Researcher: What are the two sequences?

Modeller: The target is a single-stranded DNA-binding protein from Bacillota, possibly one domain of it: MNTIVLMGRLARDPETKLTSTQKGQTKVSRFPLVVKRNRTSKAFVVMITAYGNNAEFVEKYLEKGIKIALSGELVISQIKDEQTGTASYYTEVIMDNVEFAEAKTKKEESDGFQPAEKRKIPFDIPEELEQEMPFR

The starting binder is a nanobody: EVKLVESGGGLVQPGGSLRLSCAASGSVWLIVKMGWYRQTPGKQRDLVADIANDDTTNYGDSVKGRFTISRDNTKNTVYLQMNSLKPEDTAVYYCYGIDFLGEKYWGQGTQVTVSS

A model of the two together, with the target as the first chain:
């Protein structure tokens, strides 16, 4: 059994592409998810990949700053260098199930007519974390 | 999508050193490996060095021990420290990246000339 459960916010708008699989062409979406560590104020980024119907959901409904809860498969993928034969590895989560983890916040709407005028800030994602994301 | 910009090229004497930089911008979270190729006129591009997200590095045989690749994730930048430069190292150096689907992205290139 291989299952991981994560809750966090999208650090970037997803990127969606068509890719070829053994079953033909399918959509793939990829986005970085900011996940808070349990017991600390620190956060880290996990790369999420979605295929098929999940990719369509991601493309249609998800954007930077949205909070989601997801389950998926933890995968360590390999890139092998054709010239040297050496391998490089990266970690990703292949999304199985997803749901919004934040209702329309009543606190934001309870401020009446001025929440949009206060500021244009990212959806509670620390600016330094956004700028320090790894190449993964 | 992903944009790669090289800097640091130029003219240097044999035995000298240069440091190349490659800054990545755009959808950089798609990239799983970055590095450098070089090309002399009339020849195909040859691998110089690359570095993956797990910090695994590869070097071409002709530069092992003289060149060092490193990265700074806070700046989305990869560096190539080139020491003990030889006239044979004269080439256009291209930054490249590979995304999670295996697609390659290339910079515009920076000229390195090793001459007395």
């Amino acid at each position: 059994m291989n299952t991981i459960v994560l809750m966090g916010r999208l650090a970037r708008d997803p990127e969606t592409k068509l890719t070829s699989t053994q079953k033909g062409q399918t959509k793939v979406s990829r986005f970085p998810l900011v996940v808070k560590r349990n017991r600390t104020s620190k956060a880290f980024v996990v790369m999420i990949t979605a295929y098929g119907n999940n990719a369509e959901f991601v493309e249609k409904y998800l954007e930077k700053g949205i909070k989601i809860a997801l389950s998926g498969e933890l995968v360590i993928s390999q890139i092998k260098d054709e010239q040297t034969g050496t391998a490089s590895y990266y970690t990703e989560v292949i999304m199985d199930n997803v749901e919004f983890a934040e209702a329309k916040t009543k606190k934001e709407e309870s401020d009446g007519f001025q929440p949009a005028e206060k500021r244009k800030i990212p959806f509670d994602i620390p600016e330094e974390l956004e700028q320090e994301m790894p190449f993964r | 999508e992903v944009k790669l910009v090289e800097s640091g090229g130029g003219l240097v004497q044999p035995g000298g050193s240069l440091r190349l930089s490659c800054a990545a911008s755009g959808s950089v979270w798609l990239i799983v490996k970055m590095g450098w190729y070089r090309q002399t006129p009339g020849k195909q591009r040859d691998l110089v060095a690359d570095i993956a997200n797990d910090d695994t590095t590869n070097y071409g045989d002709s530069v092992k021990g003289r060149f060092t690749i490193s990265r700074d994730n806070t700046k989305n930048t990869v560096y190539l420290q080139m020491n003990s430069l030889k006239p044979e190292d004269t080439a256009v150096y291209y930054c490249y990246g590979i995304d999670f689907l295996g697609e390659k992205y290339w910079g515009q290139g920076t000229q390195v000339t090793v001459s007395s």

Researcher: Where does it sit?

Modeller: Mostly on the target's strands. Binder CDR1 covers the patch around target Glu15, Arg30 and Phe31 and reaches Ile79 and Tyr90, while CDR3 lies by Lys17, Val28 and Arg30. Target loop residue Phe135 rests against CDR1 and the framework. Numbering is sequential along each chain, not by an antibody scheme. All structures and outcomes here are computed predictions, with no experimental check.

Researcher: What does Leu101→Phe do in CDR3?

Modeller: Predicted binding is essentially unchanged. Leucine packs against target Lys17, Thr19 and Val28; the larger ring gives up Thr19 and reaches Glu15 and Arg30. This seems an even trade, so leucine stays.

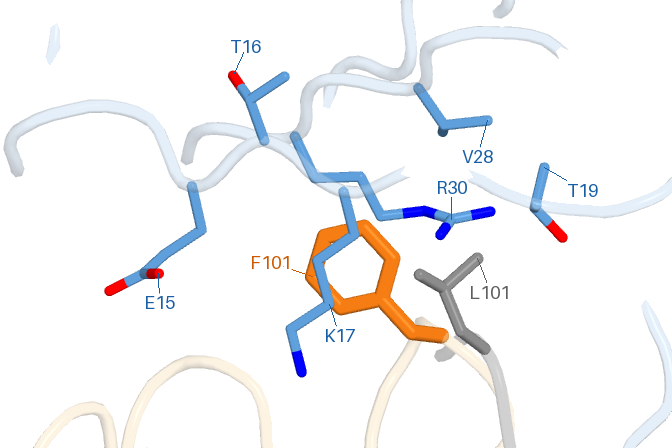
Binder Leu101→Phe near target Glu15, Lys17, Thr19, Val28 and Arg30, with the old side chain gray, the new one orange and target residues blue. Dashes in these pictures mark polar contacts in a single prediction; a bond that most other predictions lack is treated as absent in the text.

Researcher: And Met34→Ser/Phe100→Leu?

Modeller: Predicted affinity falls sharply, and the binder has no reliable placement. In the baseline, CDR1's Met34 touches target Phe135, and CDR3's Phe100 lies against target Val28, Arg30 and Tyr90. Shrinking both may remove too much nonpolar surface, though their effects cannot be separated.

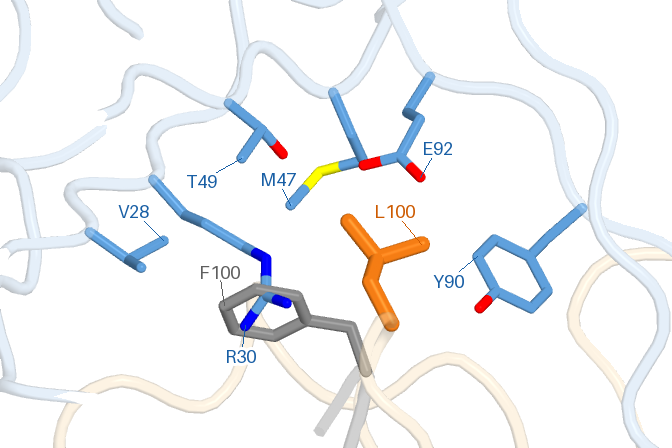
Binder Phe100→Leu beside target Val28, Arg30 and Tyr90.

Researcher: How about Ser27→Tyr/Asp54→Phe/Leu101→Thr, one in each CDR?

Modeller: It is level with the baseline by the score and is not kept. Tyr27 still touches target Glu15 but lacks serine's hydrogen bond. Phe54 finds no stable partner, and Thr101 only grazes the residues leucine packs against. Those lost contacts appear dispensable in this combination.

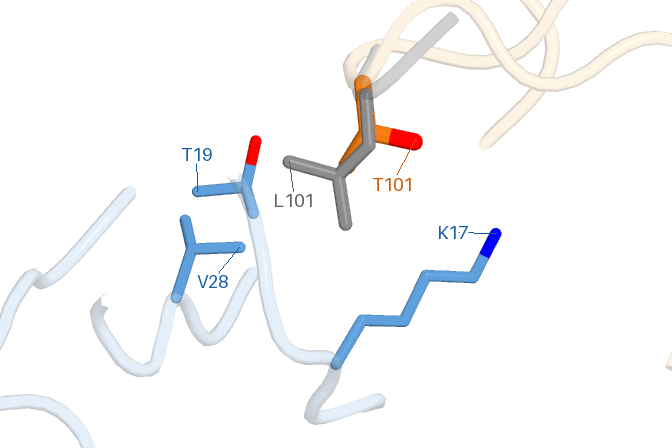
Binder Leu101→Thr with target Lys17, Thr19 and Val28.

Researcher: What about Asp54→Glu alone?

Modeller: It is predicted to improve binding and becomes the baseline. This CDR2 aspartate brushes target Ser88 and Tyr89, whereas glutamate makes no lasting contact, and binder Asn58 loses its hydrogen bond to target Thr86. The contacts do not explain the gain.

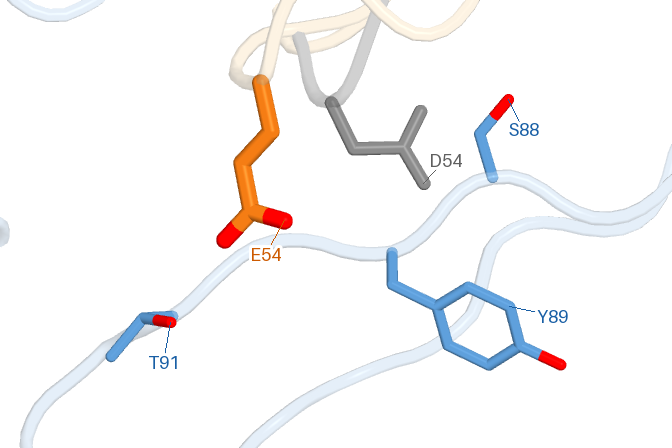
Binder Asp54→Glu near target Ser88, Tyr89 and Thr91.

Researcher: What comes of Val28→Met/Ile51→Leu/Tyr105→Phe?

Modeller: Predicted affinity holds about steady, so the baseline stands. In CDR1, Met28 loses valine's faint contact with target Phe135, while CDR2's Leu51 settles more closely against that ring. Removing the hydroxyl of Tyr105 in CDR3 costs a hydrogen bond to target Lys17. Small gains and losses may cancel.

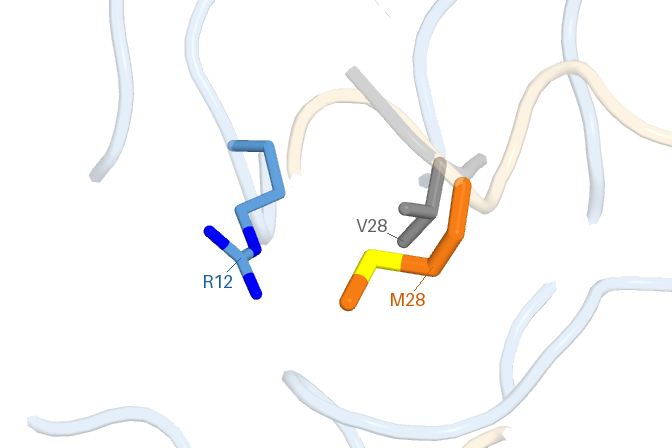
Binder Val28→Met with target Arg12.

Researcher: And Leu30→Phe/Ile31→Tyr in CDR1?

Modeller: Predicted binding is greatly reduced, with no dependable model of the complex. Binder Leu30 normally fits against target Glu15 and Arg30, and Ile31 starts out against Phe135. Two adjacent aromatic rings may crowd the site or distort the loop.

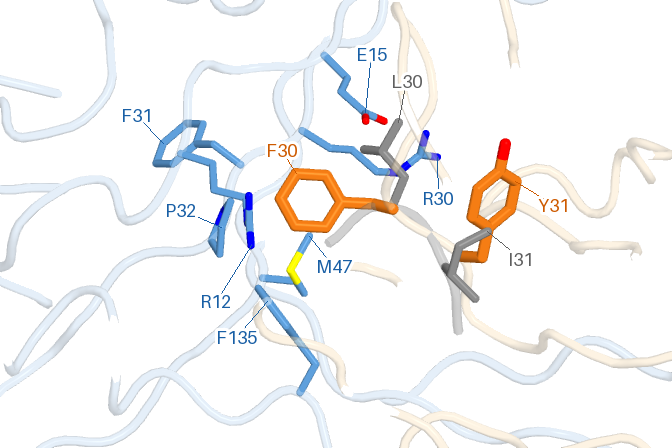
Binder Leu30→Phe/Ile31→Tyr among target Glu15, Arg30, Phe31 and Phe135.

Researcher: How does Ile51→Leu/Asn53→Asp/Phe100→Gly fare?

Modeller: Predicted affinity rises, and all three carry forward. Leu51 only skims target Phe135, as isoleucine does, and CDR2's Asp53 retains just a light touch on Arg136. Gly100 gives up the ring's packing and the backbone hydrogen bond to target Tyr90. Meanwhile binder Asp99 switches its salt bridge from target Lys17 to Arg30, and the backbones of framework Arg45 and Leu47 hydrogen-bond to target Gln83. Glycine may let CDR3 resettle, but no substitution can take sole credit.

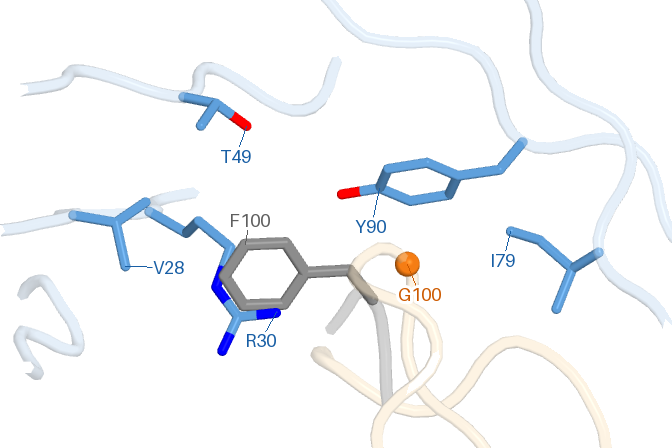
Binder Phe100→Gly near target Val28, Arg30, Ile79 and Tyr90.

Researcher: What happens with Ser27→Val/Lys33→Arg in CDR1?

Modeller: The pair is superior by the score and joins the baseline. Val27 exchanges a hydrogen bond to target Glu15 for packing. Lys33 bonds to the backbone of target Thr86; arginine keeps that bond and adds the Ile79 backbone and Ser88. Binder Ala52 also gains a backbone hydrogen bond to Ser88. Arginine's several donors plausibly suit this cluster of acceptors, though valine may contribute too.

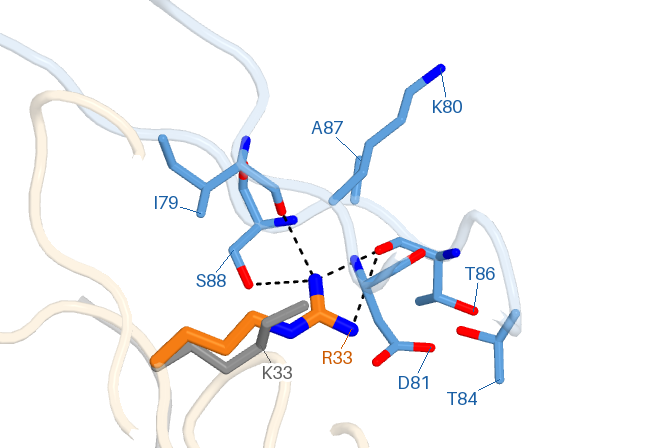
Binder Lys33→Arg with target Ile79, Thr86 and Ser88.

Researcher: And Val32→Tyr/Arg33→Tyr/Asp50→Tyr?

Modeller: This is predicted to impair binding severely. Tyr32 touches target Ile79 and Tyr90, as valine does. Tyr33 merely rests on target Ser88, without arginine's hydrogen bonds, and the bond from binder Ala52 goes too. In CDR2, Tyr50 removes a like-charge pairing with target Asp81 but makes little contact. The lost network probably outweighs any relief.

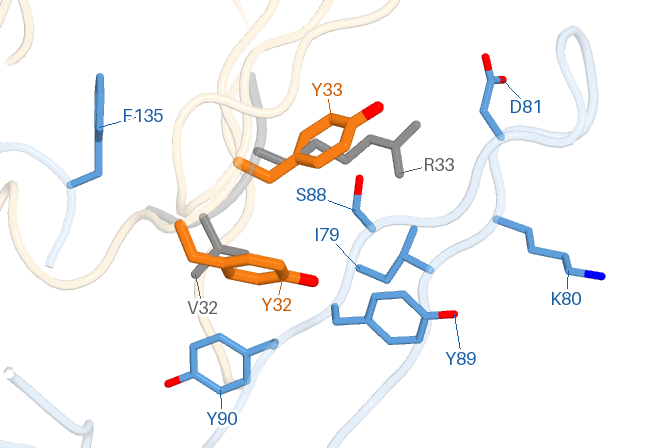
Binder Val32→Tyr/Arg33→Tyr beside target Ile79, Asp81, Ser88 and Tyr90.

Researcher: What about Leu30→Asp/Asp50→Glu/Tyr96→Ile?

Modeller: Predicted affinity falls steeply, and no trustworthy binding arrangement emerges. Asp30 would put a negative charge where leucine packs against target Glu15. Glu50 remains acidic at a position near target Asp81, which CDR3's Tyr96 lightly touches in the baseline. Repulsion and lost packing are possible causes.

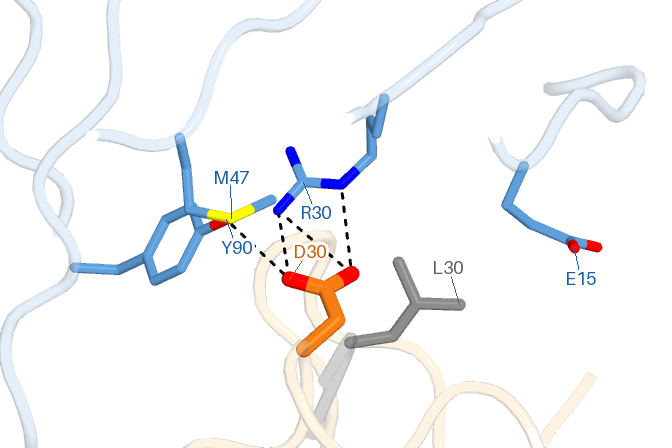
Binder Leu30→Asp near target Glu15 and Arg30.

Researcher: And Leu30→Ile/Leu101→Glu?

Modeller: It is far inferior by the score. Ile30 loses leucine's packing on target Arg30 and hardly reaches Glu15. Glu101 forms salt bridges with target Lys17 and Arg30, but binder Asp99 loses its own to Arg30. The acids may compete, and isoleucine's branch near the backbone may fit poorly.

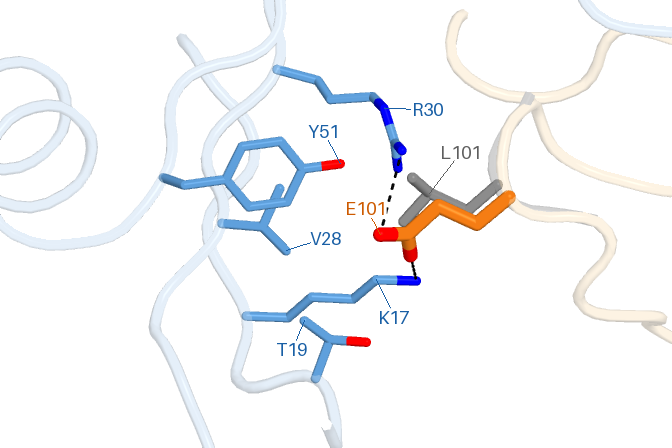
Binder Leu101→Glu with target Lys17, Thr19, Val28 and Arg30.

Researcher: What does Gly100→Asp do by itself?

Modeller: Predicted binding is reduced, so glycine stays. Where glycine makes only glancing contacts, aspartate forms salt bridges to target Arg30 and Arg136, and packs against Tyr90 with a backbone hydrogen bond. However, it also sits near target Glu92. That repulsion, the cost of stripping water from a charge, or lost flexibility could outweigh the new bonds.

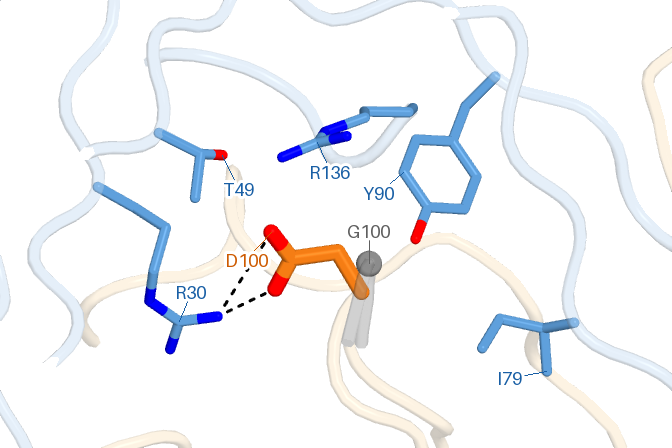
Binder Gly100→Asp among target Arg30, Tyr90 and Arg136.

Researcher: And Gly100→Glu?

Modeller: Predicted affinity falls much further, and the binder's position becomes uncertain. The longer acid may be even harder to accommodate in the space by target Arg30, Ile79 and Tyr90, with Glu92 nearby.

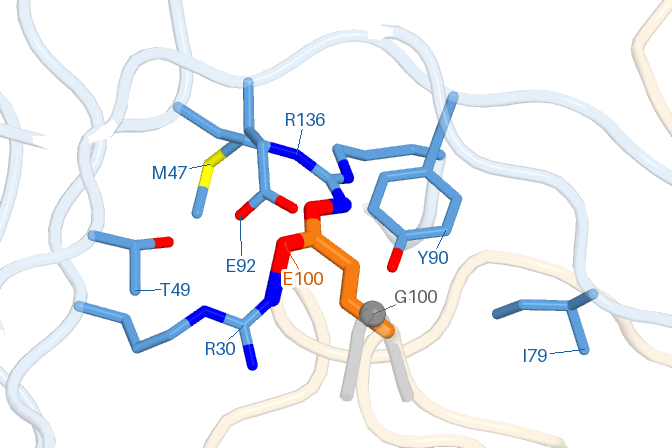
Binder Gly100→Glu near target Arg30, Tyr90, Glu92 and Arg136.

Researcher: How about Leu30→Val/Tyr96→Ile/Gly100→Asp?

Modeller: Predicted binding is heavily reduced. Asp100 makes the same salt bridges and again approaches target Glu92. Val30 keeps target Arg30 but loses Glu15, and Ile96 loses the slight contact with Asp81. The drop exceeds that of Asp100 alone, suggesting an added cost from one or both of the others.

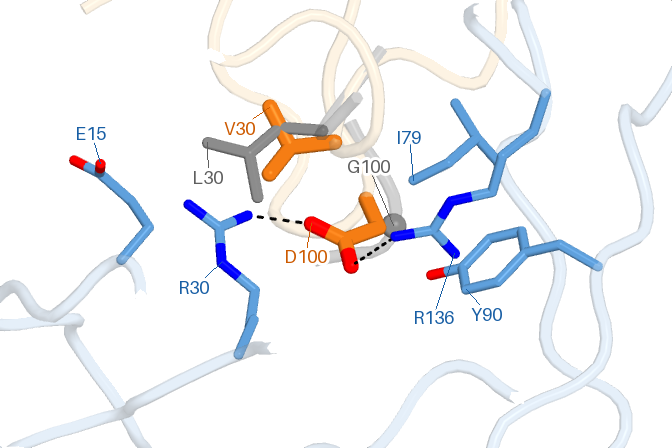
Binder Leu30→Val/Gly100→Asp with target Glu15, Arg30, Tyr90 and Arg136.

Researcher: And Ile98→Arg/Asp99→Glu/Gly100→Phe in CDR3?

Modeller: The set is markedly inferior by the score. Arg98 loses isoleucine's packing on target Ile79, and Glu99 pairs with Lys17 instead of Arg30. Phe100 packs against target Met47 and Tyr90 through Glu92, but binder Leu30 leaves target Arg30 and binder Arg33 loses both bonds to the target backbone. The remodelled CDR3 seems to unsettle CDR1.

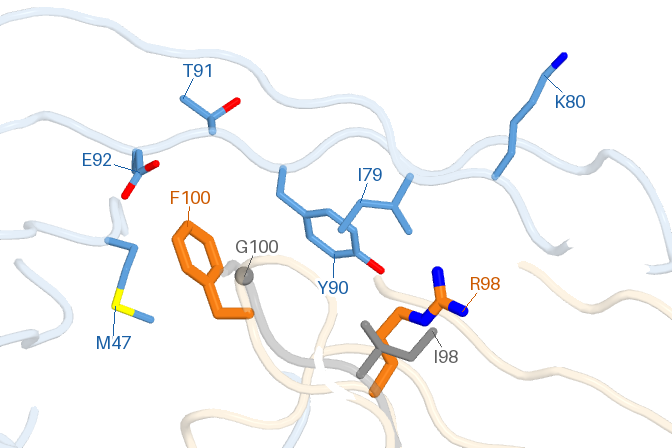
Binder Ile98→Arg/Gly100→Phe beside target Met47, Ile79, Tyr90 and Glu92.

Researcher: Which design is best overall?

Modeller: The one carrying Ser27→Val/Lys33→Arg/Ile51→Leu/Asn53→Asp/Asp54→Glu/Phe100→Gly. Its predicted binding is greatly improved over the start, with moderate confidence in the interface.

Its sequence is: EVKLVESGGGLVQPGGSLRLSCAASGVVWLIVRMGWYRQTPGKQRDLVADLADEDTTNYGDSVKGRFTISRDNTKNTVYLQMNSLKPEDTAVYYCYGIDGLGEKYWGQGTQVTVSS

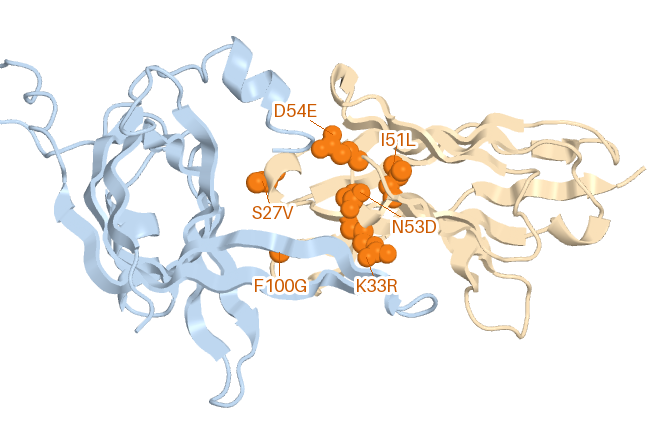
The whole final complex, with the target pale blue, the binder pale orange and side chains that differ from the start as orange spheres.

Researcher: So what does this target want from a binder?

Modeller: The predictions favor a largely nonpolar CDR1: Trp29 across target Arg12, Phe31, Pro32 and Met47, and Leu30 against Glu15 and Arg30. Binder Val32 and Ile98 supply aliphatic packing on target Ile79, and Met34 on Phe135. The best design's polar anchors include Arg33, bonding to target Ile79, Thr86 and Ser88, and the acids Asp99 and Glu103, paired with target Arg30 and Lys17. Glycine suits binder position 100 in this setting.

The predictions argue against acids at 100, where extra salt bridges bring no net gain. They also caution against disturbing the Arg33 network or replacing Leu30: every trial that changes that leucine fares far worse, although always alongside other substitutions.